# An antibody Fv against a PH domain-containing protein from Nitrospirota

The starting design lays its long CDR-H3 along a strand of the target, pairing backbone to backbone and reaching onto a neighboring helical surface. CDR-H1 and CDR-H2 flank it, while VL contributes at the edge.

Target, a PH domain-containing protein from Nitrospirota (possibly just one domain of it): MHYVRIGKKALNLDSIAYCEVQAWQDELTVKVYFTGSANNTPLVFGEAEAKDLWKYLEYIAEKPV

Starting design: VH: QVQLVQSGAEVKKPGSSVKVSCKASGGNFSYAFISWVRQAPGQGLEWMGWIYARNGRTNYAQKFQGRVIITADESSNTAYMELNSLKSEDTAVYYCAKEIIFLDVKREGIIGSILDIWGQGTMVTVSS VL: DIVLTQTPLSLPVSLGDQASISCRSSQSVVYDKNNTFLHWYLQKPGQSPKLLIYKVSNRASGVPDRFSGSGSGTDFTLKISRVEAEDLGVYFCSQSLHGSPVTFGAGTKLELK

Co-folded model of the target and the binder:
Amino acid sequence: MHYVRIGKKALNLDSIAYCEVQAWQDELTVKVYFTGSANNTPLVFGEAEAKDLWKYLEYIAEKPV
Amino acid sequence: QVQLVQSGAEVKKPGSSVKVSCKASGGNFSYAFISWVRQAPGQGLEWMGWIYARNGRTNYAQKFQGRVIITADESSNTAYMELNSLKSEDTAVYYCAKEIIFLDVKREGIIGSILDIWGQGTMVTVSS
Amino acid sequence: DIVLTQTPLSLPVSLGDQASISCRSSQSVVYDKNNTFLHWYLQKPGQSPKLLIYKVSNRASGVPDRFSGSGSGTDFTLKISRVEAEDLGVYFCSQSLHGSPVTFGAGTKLELK
């Protein structure tokens, strides 16, 4: 499945180039950088949306590239 | 507001073990990557390994493989570093630090990290 | 492991001087065009290290703009445009390509003449 709903957004997982992940205070933050994005501006997810997105991405953090 | 608070200084004999704790204050470890870094007196920094607190997966520096055990207790927001078979050259300040990690989604892996928040350090002295 | 060589190891300055610290890696620390995992930490006397600059040139939160980082491939530089008293301490470069192993340079002590 290439698209997932995160909050009010439909996110194409195949369009993600890389992401930046941190736990801060009582929340998870995921910054998503898209392939072909001008100015390399991320889409930032926090709180419940970050946790929902992380369910799809967490397995990637098991090993180095 | 988030702080990493480490356990107090320890004096140990050669051949023994030490276990240093690192507790999140004002936050939680549920999704945290925690590194351990040490610094011998007057020396530079030496990375020991990291843990992903949520599933306990670890990665150790080759130098410490077999002597270091890094664990986490998600319910208490505490990470631990145990160093076994202590020698005098293990005398150092031991730091924990929270990581920000970077992932390549297409190639499915970790591509880098930074050490964002550091604990206050724990002095471990190994002497006979 | 990627070895980081810092020069100089000791950098005596007067307040208000420009300071420049070099870090050279034994291998490329570049992942791709957007991701070069070379960082700078400052350890002030009696304190833990603090993140100063990440991914070559990005200042961490609260870091003043007199600090700048630059470089590419294997050669990197930290500059301080006008040294202040709170800038004194030991500067470490670090690389974290692939997240493991993380390595550090030996440090550069910025100190008053």
């Amino acid at each position: 499945m290439h698209y997932v709903r995160i909050g009010k957004k439909a996110l194409n997982l195949d369009s993600i180039a890389y992401c930046e992940v941190q736990a801060w205070q009582d929340e998870l933050t995921v910054k998503v950088y898209f392939t072909g994005s001008a100015n390399n501006t991320p889409l930032v997810f926090g709180e419940a949306e970050a946790k929902d997105l992380w369910k799809y991405l967490e397995y990637i953090a098991e090993k180095p590239v | 507001q988030v702080q990493l608070v480490q356990s107090g200084a320890e004096v140990k004999k050669p051949g023994s073990s030490v276990k240093v704790s690192c507790k999140a204050s004002g936050g939680n470890f549920s999704y945290a990557f925690i590194s351990w870094v040490r610094q011998a007196p007057g020396q530079g920094l030496e990375w020991m390994g990291w843990i992903y607190a949520r599933n306990g997966r670890t990665n150790y520096a080759q130098k410490f493989q077999g002597r270091v055990i890094i664990t986490a207790d998600e319910s208490s927001n505490t990470a631990y570093m145990e160093l076994n078979s202590l020698k005098s050259e293990d005398t150092a300040v031991y730091y924990c630090a929270k990581e920000i990690i970077f992932l390549d989604v297409k190639r499915e892996g970790i591509i880098g990290s930074i050490l964002d928040i550091w604990g206050q350090g724990t002095m471990v002295t190994v002497s006979s | 492991d990627i070895v980081l060589t810092q020069t100089p190891l000791s950098l005596p300055v007067s307040l208000g001087d420009q300071a420049s610290i070099s870090c050279r890696s034994s291998q490329s620390v570049v992942y791709d065009k957007n991701n070069t995992f070379l960082h700078w930490y400052l350890q002030k006397p009696g304190q833990s290290p603090k993140l100063l600059i990440y991914k070559v040139s990005n200042r961490a939160s609260g870091v003043p703009d007199r600090f700048s980082g630059s470089g590419s491939g294997t050669d990197f530089t930290l500059k301080i445009s006008r040294v202040e008293a709170e800038d004194l301490g030991v500067y470490f470069c670090s690389q974290s390509l692939h997240g493991s192993p993380v390595t550090f340079g030996a440090g550069t002590k910025l100190e008053l003449k």

All structures and binding changes here come from computation, not from experiment. Numbering is sequential along each chain, not an antibody scheme.

VH I101 and L103 hydrogen-bond to the backbone of target V21 and C19. VH Y31 rests on target L28, K51 and W54, and VH Y52 and R54 engage target E58.

## The CDR-H3 tip

Trial 1 assesses VH V105->E, and the variant is predicted to bind far less strongly than the running best, here the starting design. Valine packs against target I16, L57 and I60, whereas glutamate keeps only I60. VH E108 gains a salt bridge to target K63, but that apparently cannot pay for putting a charge in a hydrophobic patch.

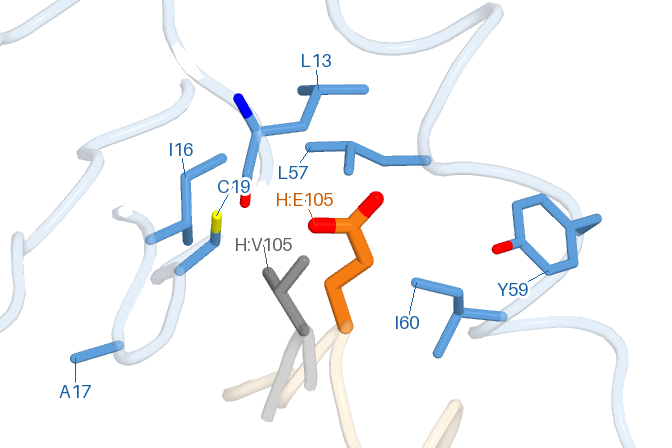
VH V105->E near target I16, L57 and I60, with the old side chain gray, the new one orange and target residues blue. Only one of the repeated predictions is pictured each time, with dashes for its possible hydrogen bonds; the text goes by what most predictions agree on, which may be fewer bonds.

If you make VH D104->G, as in trial 2, predicted binding goes up. Both residues only graze the target, around A17 and I60. Nearby, VH E108 gains the salt bridge to target K63, while VH V105 loses target L57. Glycine may let the loop settle, or may help by removing a charge that has no partner. The substitution is carried forward.

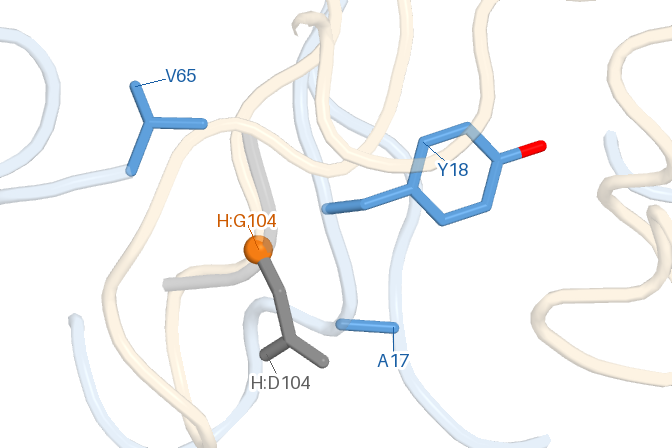
VH D104->G beside target A17, Y18 and V65.

## CDR-H1, CDR-H2 and their surroundings

As a result of VH Y31->P and I101->L in trial 3, a great deal of predicted affinity is lost. Proline reaches target A23 and W54 but gives up the tyrosine's contacts with L28 and K51. Leucine keeps the backbone bond to target V21, so the missing aromatic ring is the likelier cause, though the pair is not separated.

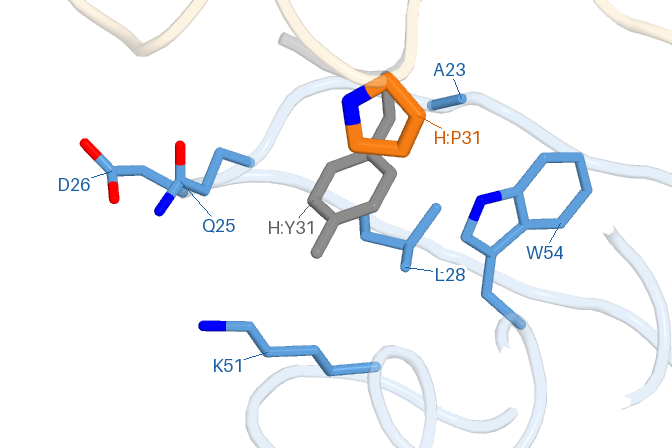
VH Y31->P among target A23, L28, K51 and W54.

In trial 4, VH G27->A with N28->R renders the binder more potent in the model. Alanine packs on target W24, where glycine only brushed Q25. Arginine trades the asparagine's hydrogen bonds to the backbone of target Q25 and D26 for packing on E27, which VH Y31 now touches too. A small hydrophobic group and a positive charge plausibly suit this aromatic, acidic loop. Both substitutions join the running best.

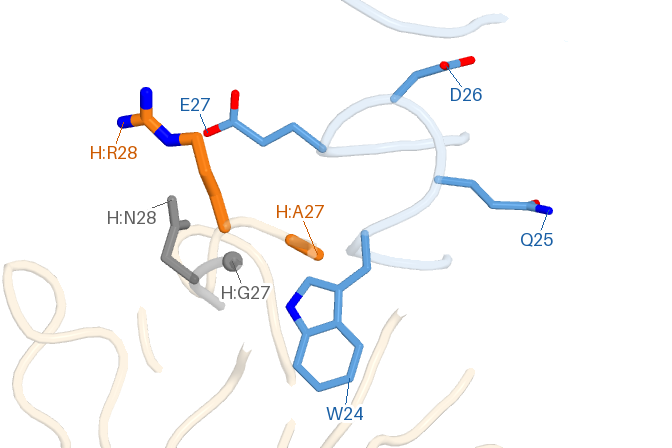
VH G27->A and N28->R along target W24, Q25, D26 and E27.

Trial 5 brings VH Y52->N and K98->R, and the predicted hold on the target is much looser. Asparagine hydrogen-bonds to target E58 and E62 but loses the tyrosine's bond to W54 and its packing on E58. Arginine stays on target W24 while exchanging a bond to Q22 for one to the A23 backbone. The CDR-H1 contacts with target E27 also disappear.

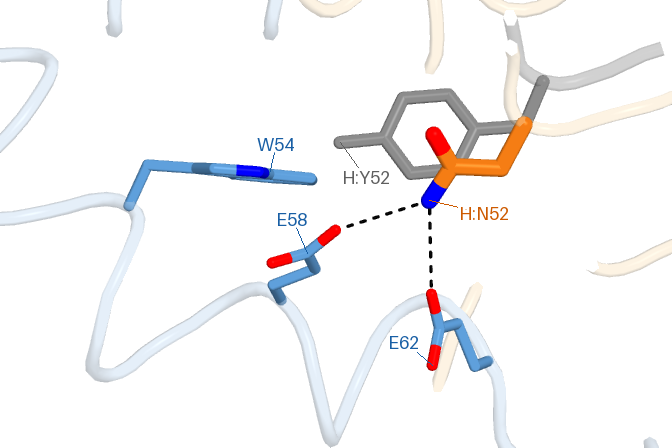
VH Y52->N facing target W54, E58 and E62.

Trial 6 tests VH R28->N with VL K55->R, a variant expected to bind less strongly than the running best. The restored asparagine sits on target D26, and both it and VH Y31 miss E27. VL position 55 has only marginal contact either way. This suggests, without isolating it, that VH R28 is useful.

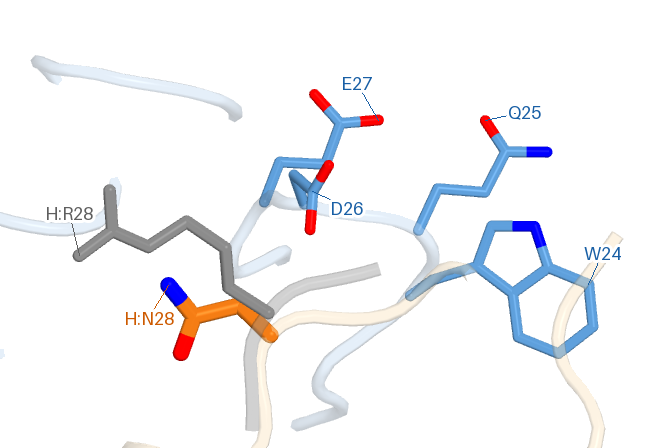
VH R28->N beside target W24, Q25, D26 and E27.

## CDR-H3 position 107

Make VH R107->K in trial 7 and computed binding stays about where it is. Neither side chain contacts the target consistently, and the charge is conserved, which probably explains the indifference. The running best keeps arginine.

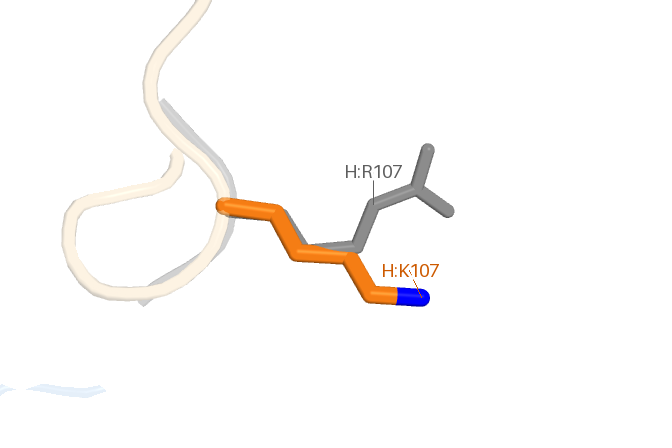
VH R107->K, with no target residue close enough to be drawn.

## Around the target's W54 and E58

With VH Y31->F and Y52->I in trial 8, predicted affinity falls sharply. Phenylalanine retains target L28, K51 and W54 but not E27. Isoleucine cannot make the tyrosine's hydrogen bonds to target W54 and E58, and merely skims A61. Position 52 loses more and is the stronger suspect.

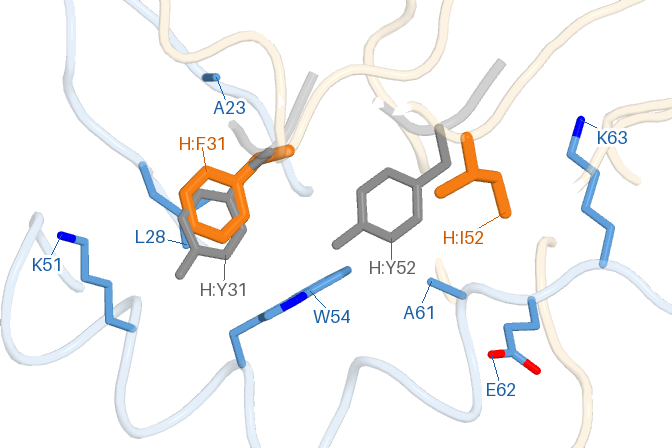
VH Y31->F and Y52->I near target L28, K51, W54, A61 and E62.

Trial 9 combines VH R28->S, Y31->G, F33->L and R57->W, leaving the binder far less potent by prediction. The original residues provide packing around target E27 and W54, plus hydrogen bonds from VH R57 to the backbone of target A61, E62 and K63. The variant cannot be placed reliably on the target, so no new contacts explain the result.

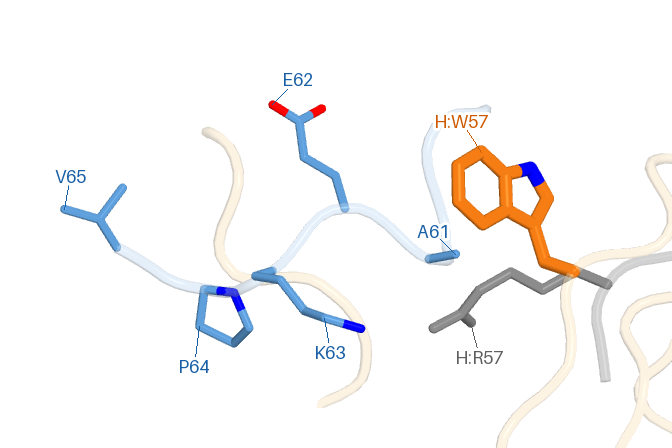
VH R57->W near target A61, E62, K63, P64 and V65.

The substitutions in trial 10 are VH Y31->V, R57->G and F102->I, with VL S100->F. The modelled grip is much looser. Valine reaches target A23 and L28 but leaves E27, K51 and W54, and glycine drops the arginine's backbone bonds. Isoleucine preserves packing on target Y18 and E20. The new phenylalanine packs on target V65 and VL K55 gains a salt bridge to target E20, but these peripheral gains seem unable to cover the losses.

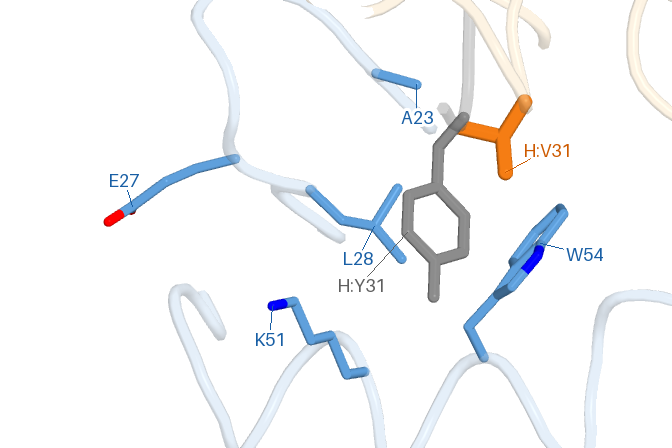
VH Y31->V among target A23, E27, L28, K51 and W54.

Trial 11 examines VH Y31->W, W50->P, Y52->D and I117->L, and this variant is predicted to bind far more weakly than the running best. Tryptophan keeps the tyrosine's partners except target E27, and leucine keeps target W24. Neither proline nor aspartate holds a steady contact. Aspartate may be repelled by target E58, and proline may distort its own strand.

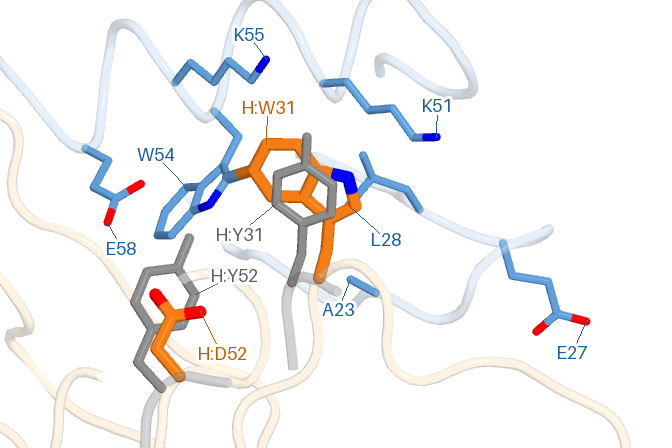
VH Y31->W and Y52->D near target L28, K51, W54 and E58.

If you make VH Y52->N alone, as in trial 12, predicted binding goes down. Asparagine again bonds to target E58 and E62 while losing W54, and VH R57 loses its bonds to the target E62 and K63 backbone. A small polar group seems a poor replacement for a ring that both packs and hydrogen-bonds. The drop is smaller than in trial 5, implying that VH K98->R adds a cost there.

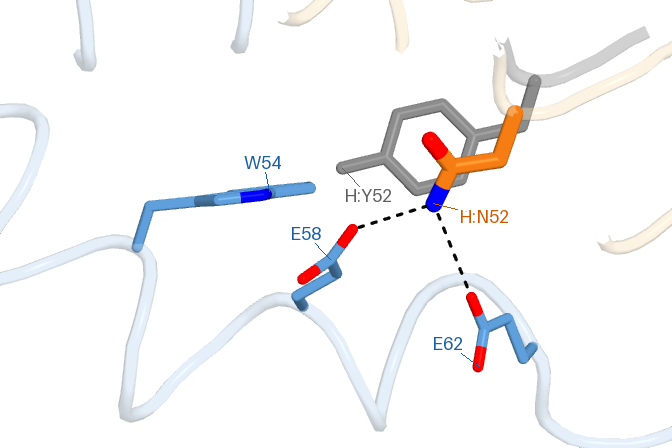
VH Y52->N with target W54, E58 and E62.

## The interface rim and the CDR-H3 loop

As a result of VH A27->P, I34->L and N55->G plus VL N34->K in trial 13, predicted affinity is lost. Proline leaves target W24, glycine gives up the hydrogen bond to target E62, and lysine moves from target Y18 to N40. VH position 34 has no stable target contact in either form. Any of the losses could matter.

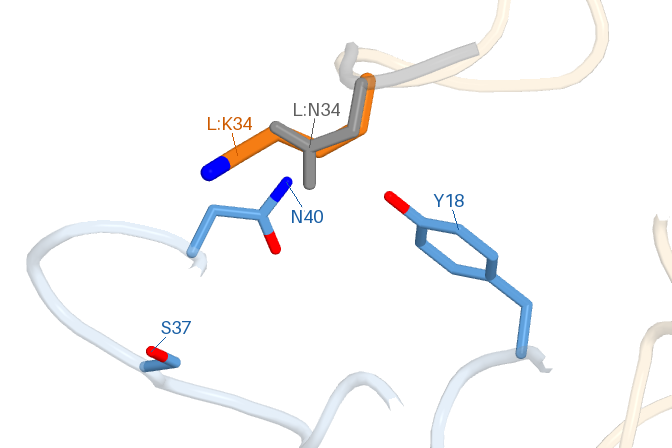
VL N34->K near target Y18, S37 and N40.

In trial 14, VH N55->H, E99->L, R107->K and I114->V make the binder more potent in the prediction. Histidine keeps the hydrogen bond to target E62 and adds packing on E58 and E62. Position 99 only grazes target V21 before and after, and positions 107 and 114 have no lasting contact. Histidine offers the most visible explanation, but removing the charge at 99 could also help. All four are carried forward.

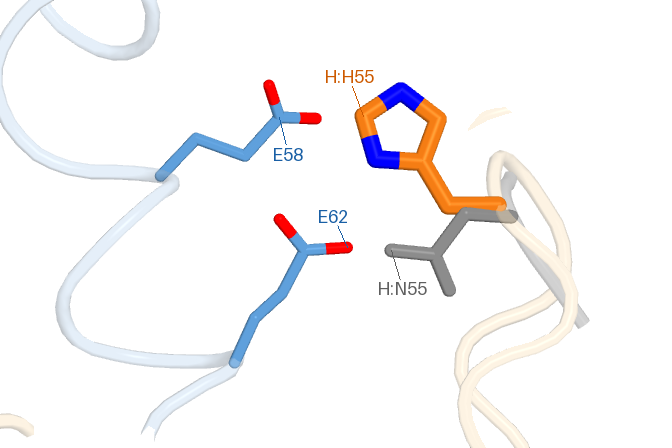
VH N55->H beside target E58 and E62.

Trial 15 makes VH L103->I, and the computed hold is essentially neither tighter nor looser. Isoleucine keeps the backbone bond to target C19 and the packing on W54, I60 and A61, exchanging side-chain contact with V21 for C19. The pocket seems to accept either isomer, and leucine stays.

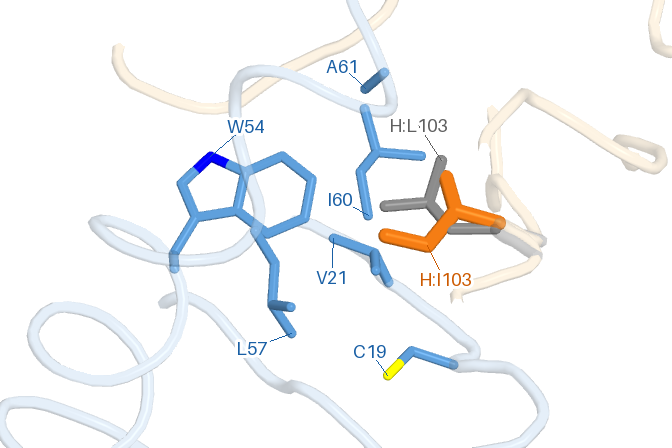
VH L103->I among target C19, V21, W54, I60 and A61.

## What this target wants from a binder

The best design overall comes from trial 14 and is predicted to bind far better than the start, with a confidently modelled interface. It carries VH G27->A, N28->R, N55->H, E99->L, D104->G, R107->K and I114->V.

Final design: VH: QVQLVQSGAEVKKPGSSVKVSCKASGARFSYAFISWVRQAPGQGLEWMGWIYARHGRTNYAQKFQGRVIITADESSNTAYMELNSLKSEDTAVYYCAKLIIFLGVKKEGIIGSVLDIWGQGTMVTVSS VL: DIVLTQTPLSLPVSLGDQASISCRSSQSVVYDKNNTFLHWYLQKPGQSPKLLIYKVSNRASGVPDRFSGSGSGTDFTLKISRVEAEDLGVYFCSQSLHGSPVTFGAGTKLELK

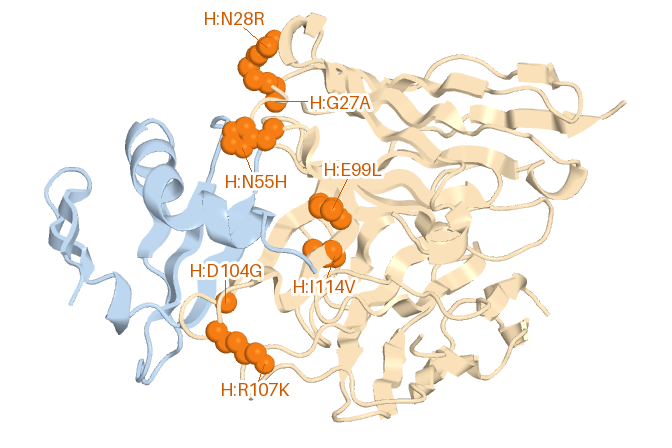
The final complex, with the target pale blue, the binder pale orange and side chains that differ from the start as orange spheres.

The predictions favor a CDR-H3 that pairs with the backbone of target A17, C19 and V21. They favor leucine or isoleucine at VH 103, glycine over aspartate at VH 104, and valine at VH 105 against target I16 and I60.

Around target W54, E58 and E62, they favor side chains that both pack and hydrogen-bond, notably VH Y52 and probably H55, with VH R54 and R57 retained. VH Y31 looks worth keeping, although it is only ever replaced alongside other substitutions. The target's W24 to E27 loop appears to suit VH A27 and R28 together.

The modelled outcomes argue against a negative charge at VH 105, against giving up the tyrosine at VH 52, and against trading central contacts for extra ones at the rim.